The target is a bacterial ferredoxin.

Target sequence: MRITDFLVMDGEGDQIPADPHGNHVAFNCFECGYPVVAGSLEKERGSDEDCPAACRGCGAEYFVDLRLGSKKMYIHLL

Starting minibinder sequence: SSEEERAIVRFLFEQYQRRKRELGIDSVSDEEALDIMIALARAGLRAEREGIPKVSDEQLLEEAIDFAKVVVRNQ

The two are predicted to dock like this:
């Protein structure tokens, strides 16, 4: 799924700085600020709660909830 | 700045080009690799601007390589 034009929100719905493109999004860890890359690829890092993207700086885990109709994504801290 | 971003991306892409075959990620297109590296460079600069301990270019390279492996797995 291509996500290049999506708005990127945190889990509370506030827009955050991030760089979505193609099938990935890069953002900064909500806990420690370290760069995190998550993907929209099925069963890969960040695709759902069972396949999280982990922050290499502190271990916090994330997944991306895609809302295709509104072209938004929500990055959830687990 | 855009100069800092370009410098980081240049470093990442040069290292990627030198190592991609040995790392098994040479099937990732240059365009896709650059897109990942640009996103990581911007995230790294944002962390620096917020006063978070500097994320080294080598750490950004590790993140780029790790995600390039995800791309390869899904081809």
């Amino acid at each position: 799924m291509r996500i290049t034009d999506f708005l990127v929100m945190d889990g509370e719905g506030d827009q955050i700085p991030a760089d979505p493109h193609g099938n990935h999004v890069a953002f900064n860890c909500f806990e420690c600020g370290y760069p995190v890359v998550a993907g929209s690829l099925e069963k890969e890092r960040g695709s759902d709660e069972d396949c999280p993207a982990a922050c290499r700086g502190c271990g916090a885990e994330y997944f991306v909830d895609l809302r295709l109709g509104s072209k938004k994504m929500y990055i959830h801290l687990l | 700045s855009s100069e800092e971003e370009r410098a980081i991306v240049r470093f990442l892409f040069e290292q990627y080009q030198r190592r991609k075959r040995e790392l098994g990620i040479d099937s990732v297109s240059d365009e896709e690799a650059l897109d990942i590296m640009i996103a990581l460079a911007r995230a790294g600069l944002r962390a620096e601007r917020e006063g978070i301990p500097k994320v080294s270019d080598e750490q950004l390279l590790e993140e780029a390589i790790d995600f390039a492996k995800v791309v390869v797995r899904n081809q």

All structures and changes in binding described here come from computation, not experiment.

## Asp66→Gln

The binder substitution Asp66→Gln, in helix 3, is predicted to be very harmful. Aspartate forms a salt bridge with target Arg56, whereas neutral glutamine only grazes target Arg45. The lost charge pairing probably explains the drop, and the starting design remains the current lead.

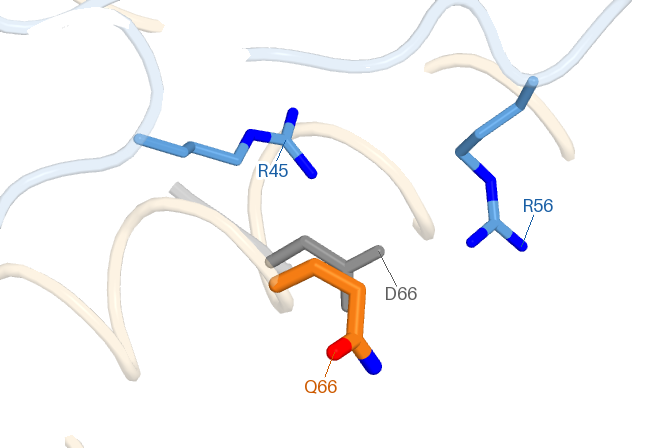
Asp66→Gln is shown with the old side chain in gray, the new one in orange, and target Arg45 and Arg56 in blue. Here and below, any dashes link polar atoms that lie close in one sampled model; only those that persist from model to model count as bonds in the text.

## Phe67→Ala

Next along helix 3, Phe67→Ala is predicted to impair binding. The ring rests against target His24, Val37, Ala38, Gly39 and Arg45, while alanine only just reaches Val37 and Arg45. Binder Arg42 also loses its salt bridge to target Asp19. A methyl group seems too small here.

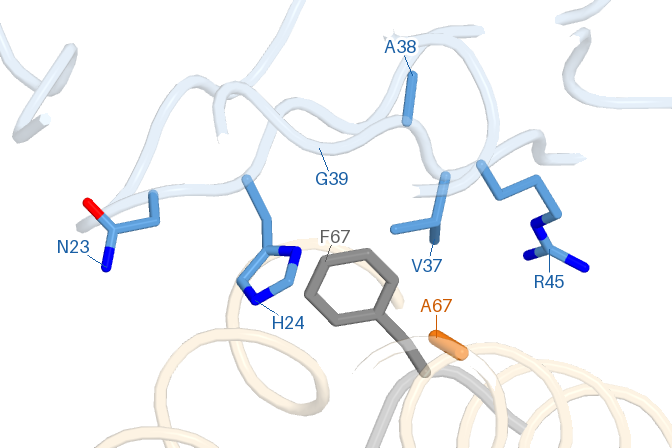
Phe67→Ala is shown with target His24, Val37, Ala38, Gly39 and Arg45.

## Gly44→Asp

The helix 2 variant Gly44→Asp ranks far lower. Glycine makes faint contact with target Pro35, and there may be no room for a charged side chain. The variant cannot be placed reliably on the target, so this explanation is tentative.

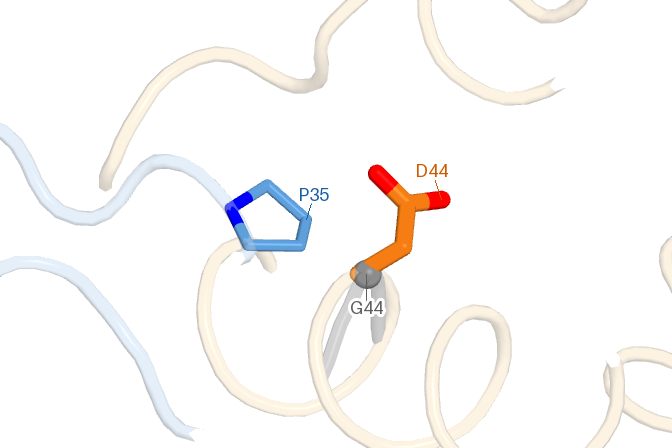
Gly44→Asp is shown with target Pro35.

## Phe67→Gln

Phe67→Gln is predicted to improve binding and becomes the current lead. Glutamine still lies against target His24 and Val37, and adds hydrogen bonds to His24 and Arg45. Elsewhere, binder Glu31 pairs with target Arg2 and binder Glu32 hydrogen-bonds to target His24, although binder Arg42 loses its salt bridge. An amide may suit this partly polar patch better than a ring.

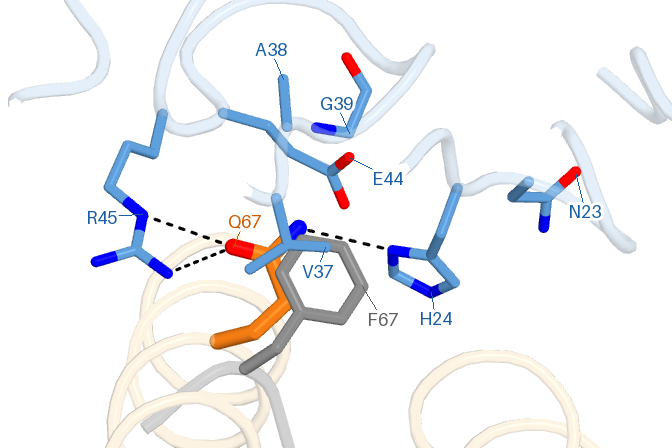
Phe67→Gln is shown with target His24, Val37 and Arg45.

## Asp35→Gln

In helix 2, Asp35→Gln ranks far below the current lead. Aspartate forms a salt bridge with target Arg2 and contacts target His21 and Gly22; glutamine keeps only His21. Binder Glu31 also loses its pairing with Arg2. Although binder Arg42 regains its salt bridge, negative charge at position 35 appears more valuable.

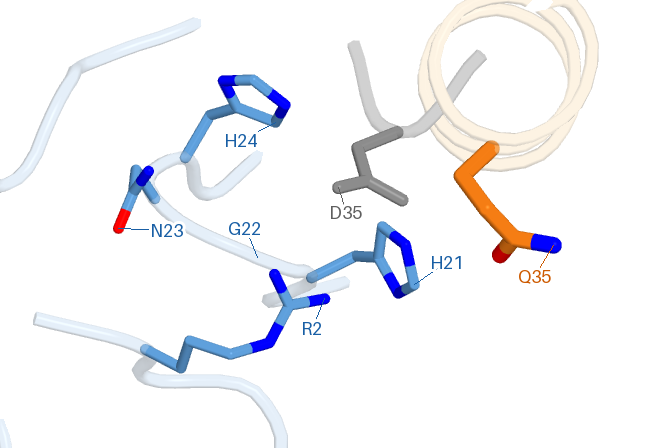
Asp35→Gln is shown with target Arg2, His21 and Gly22.

## Ile36→Tyr

Ile36→Tyr, also in helix 2, is predicted to impair binding severely. Both side chains lean on target His24, so the local contact explains little. Binder Glu31 and Ala43 lose touch with target Arg2 and Ala26, respectively, suggesting that the bulkier ring shifts the helix.

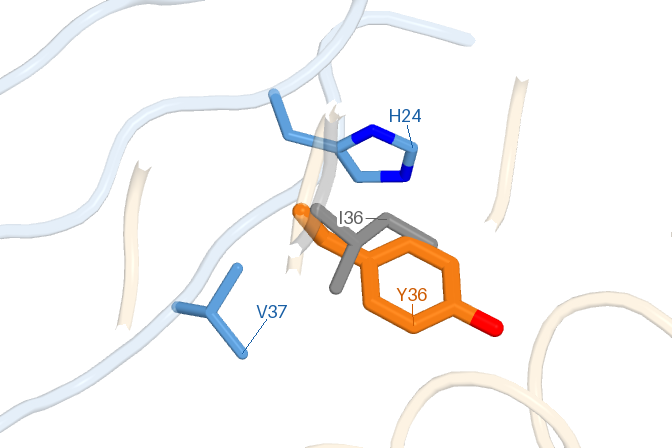
Ile36→Tyr is shown with target His24 and Val37.

## Glu32→Met

A turn earlier, Glu32→Met is predicted to be very harmful. Glutamate rests on target His24 and hydrogen-bonds to it, whereas methionine merely brushes target Asn23 and His24. That polar contact apparently outweighs any repulsion from nearby target Glu44.

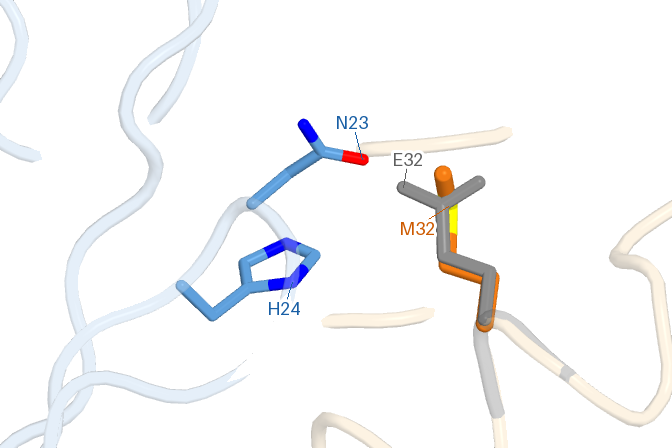
Glu32→Met is shown with target Asn23 and His24.

## Ala43→Arg

The helix 2 substitution Ala43→Arg is predicted to be helpful and joins Gln67 in the current lead. Alanine touches target Ala26 and Pro35, with a backbone hydrogen bond to target Asn28. Arginine stretches across target Pro17, Ala18, Asp19, Ala26, Phe27 and Asn28, forming a salt bridge with Asp19 and a hydrogen bond to the Pro17 backbone. Its reach and positive charge probably both contribute.

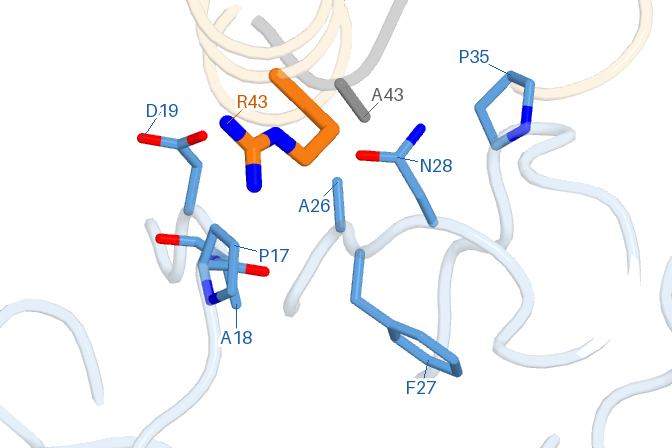
Ala43→Arg is shown with target Pro17, Asp19, Ala26 and Asn28.

## Val55→Trp

With Val55→Trp, in the loop between helices 2 and 3, the design ranks much lower. Tryptophan keeps valine's contacts with target Tyr34 and Pro35, reaches target Asn28 and hydrogen-bonds to the target Gly33 backbone. However, binder Glu63 loses its contact with Tyr34 and its salt bridge to target Arg56. The large ring may gain contacts at its neighbors' expense.

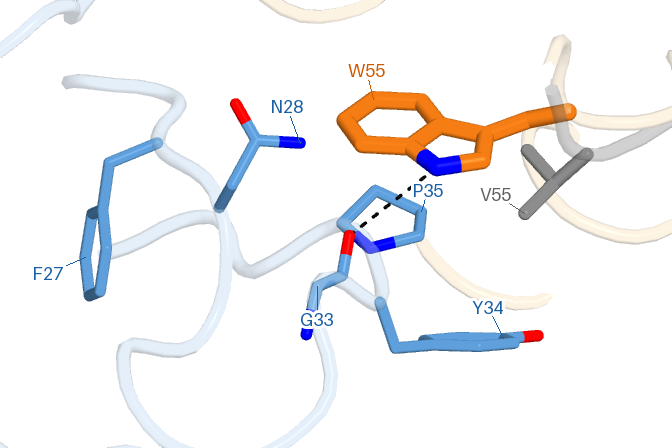
Val55→Trp is shown with target Asn28, Gly33, Tyr34 and Pro35.

## Glu63→Val

Glu63→Val, in helix 3, ranks higher and is carried forward with Arg43 and Gln67. Glutamate contacts target Tyr34 and forms a salt bridge with target Arg56; valine instead settles against target Val37. Binder Glu62 and Asp66 now lie against Arg56. The hydrophobic contact plausibly pays because these acids can still engage the arginine.

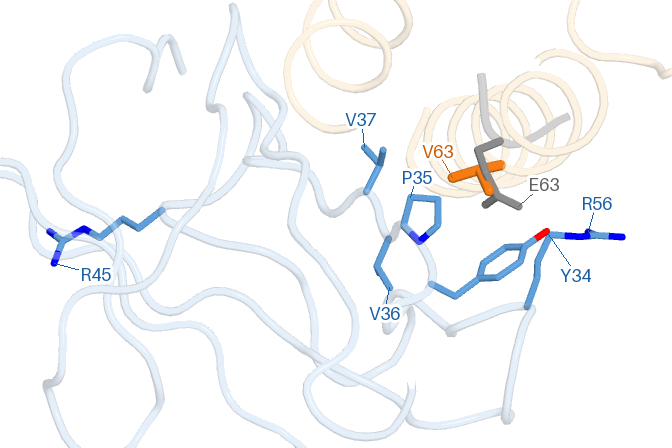
Glu63→Val is shown with target Tyr34, Val37 and Arg56.

## Ala47→Ser

In helix 2, Ala47→Ser is predicted to be harmless, with no clear gain. The hydroxyl turns a marginal contact with target Asn28 into a hydrogen bond, perhaps only repaying the cost of shedding water. The current lead keeps alanine.

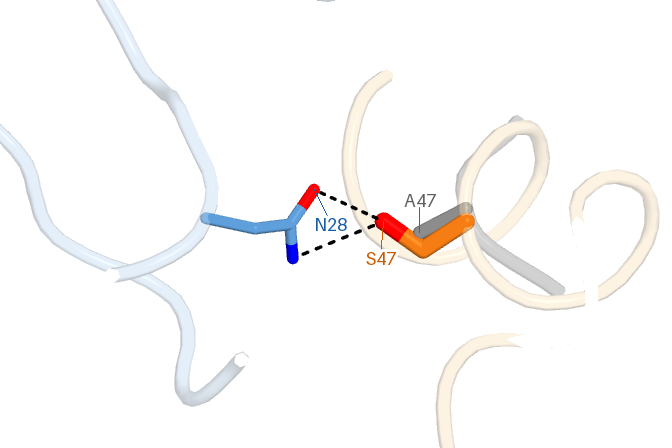
Ala47→Ser is shown with target Asn28.

## Ala39→Asp

Ala39→Asp, in the same helix, is predicted to impair binding greatly. Alanine lightly touches target Asp19, His21 and Ala26. Aspartate could crowd this spot and repel Asp19, but the variant's position on the target is too uncertain to confirm either.

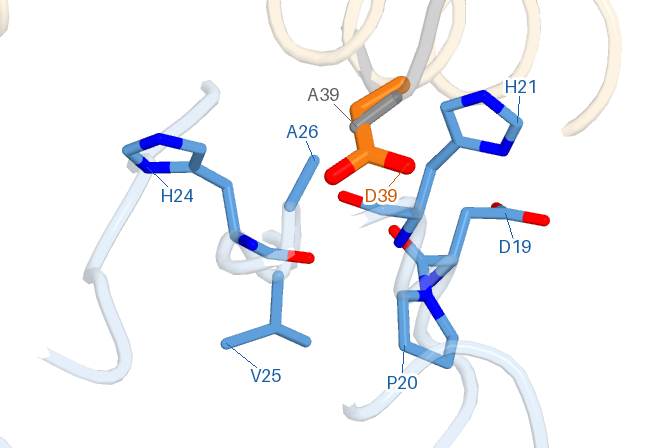
Ala39→Asp is overlaid on the earlier design's pose, with target Asp19, His21 and Ala26.

## Gln75→Leu

At the binder's C-terminus, Gln75→Leu ranks about level with the current lead and is not adopted. Glutamine scarcely reaches target Lys43, and leucine finds no lasting partner, so this position seems peripheral.

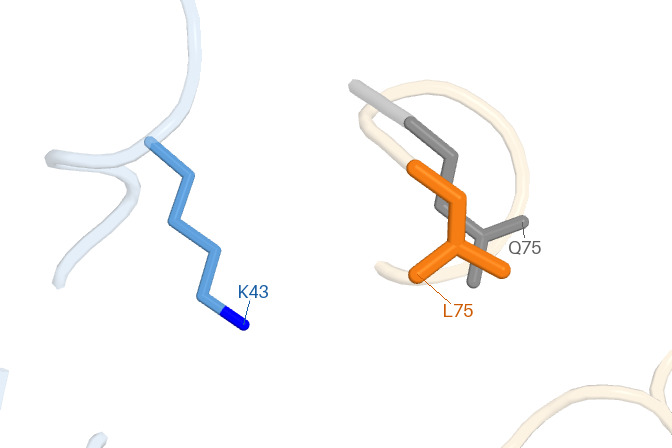
Gln75→Leu is shown with target Lys43.

## Glu62→Gln

Glu62→Gln, in helix 3, leaves predicted binding essentially unchanged and is set aside. Either side chain rests against target Arg56, although binder Asp66 loses its close packing there. Charge appears dispensable at position 62.

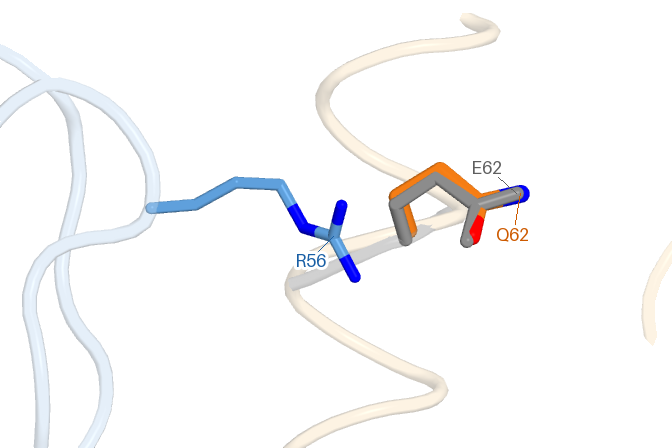
Glu62→Gln is shown with target Arg56.

## Ile38→Thr

The helix 2 variant Ile38→Thr ranks about the same, so isoleucine stays. Both residues contact target His21, suggesting that a smaller, more polar branched side chain suffices. A new salt bridge between binder Glu62 and target Arg56 brings no evident advantage.

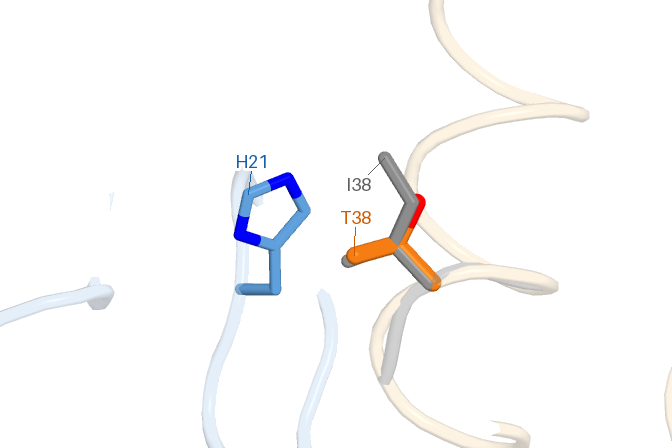
Ile38→Thr is shown with target His21.

## Arg46→Pro

Further along helix 2, Arg46→Pro is predicted to be highly harmful. Arginine forms a salt bridge with target Asp19, while proline makes no consistent contact. Binder Glu32, Arg43 and Glu50 also lose interactions. Because proline lacks a backbone amide hydrogen, helix distortion may compound the loss of charge.

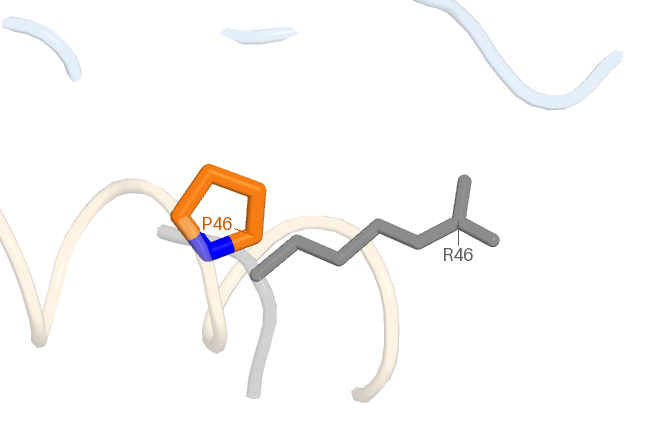
Arg46→Pro is shown with the old binder overlaid on the new pose and no target residue near enough to draw.

## Gln67→Asp

In helix 3, Gln67→Asp ranks far lower and is rejected. Aspartate keeps the hydrogen bond to target His24 and the contact with target Val37, but no longer fits closely against His24 or target Ala38. Binder Arg43 also loses its hydrogen bond to target Asn28. Like alanine, aspartate may be too short, and its charge may be costly to bury.

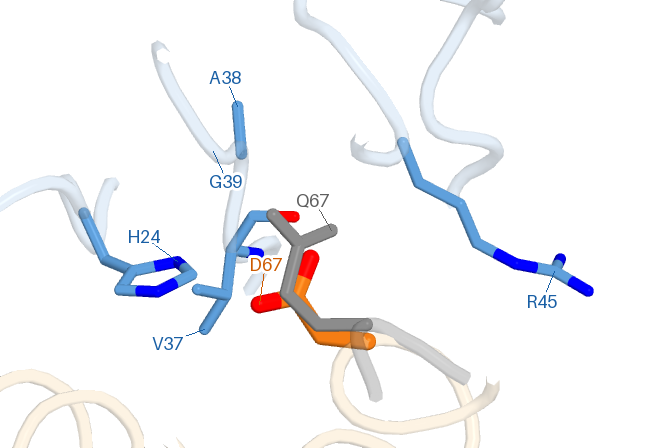
Gln67→Asp is shown with target His24, Val37 and Ala38.

## The resulting design

The best design combines Ala43→Arg, Glu63→Val and Phe67→Gln, and ranks far above the start, with a confidently predicted interface.

Final sequence: SSEEERAIVRFLFEQYQRRKRELGIDSVSDEEALDIMIALARRGLRAEREGIPKVSDEQLLEVAIDQAKVVVRNQ

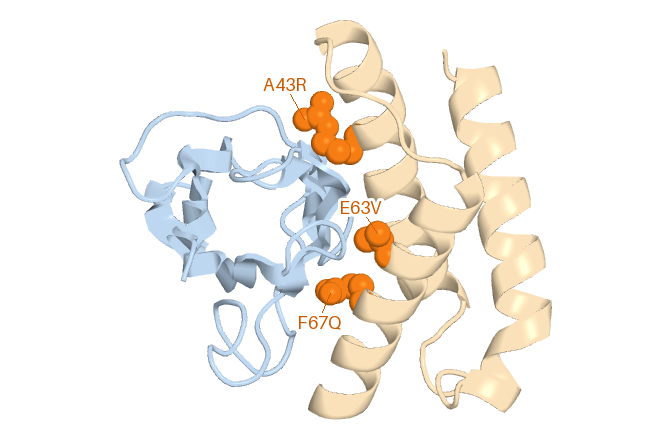
The final complex shows the target in pale blue, the binder in pale orange and the substituted side chains as orange spheres.

The predictions favor a binder that matches this ferredoxin's charges patch by patch. On helix 2, they favor long, positive side chains at 43 and 46 facing target Asp19, with acids at 32 and 35 near target His24 and His21. On helix 3, they favor an acid at 66 for target Arg56, a compact hydrophobic residue at 63 for target Val37, and a neutral amide at 67 long enough to both lie against and hydrogen-bond to target His24.

They disfavor aspartate in place of the binder's small Ala39 and Gly44, bulky aromatics at 36 and 55, short side chains at 67, and proline at 46. Binder positions 38, 47, 62 and 75 tolerate the substitutions tried. An added contact appears most useful when the surrounding interface stays engaged.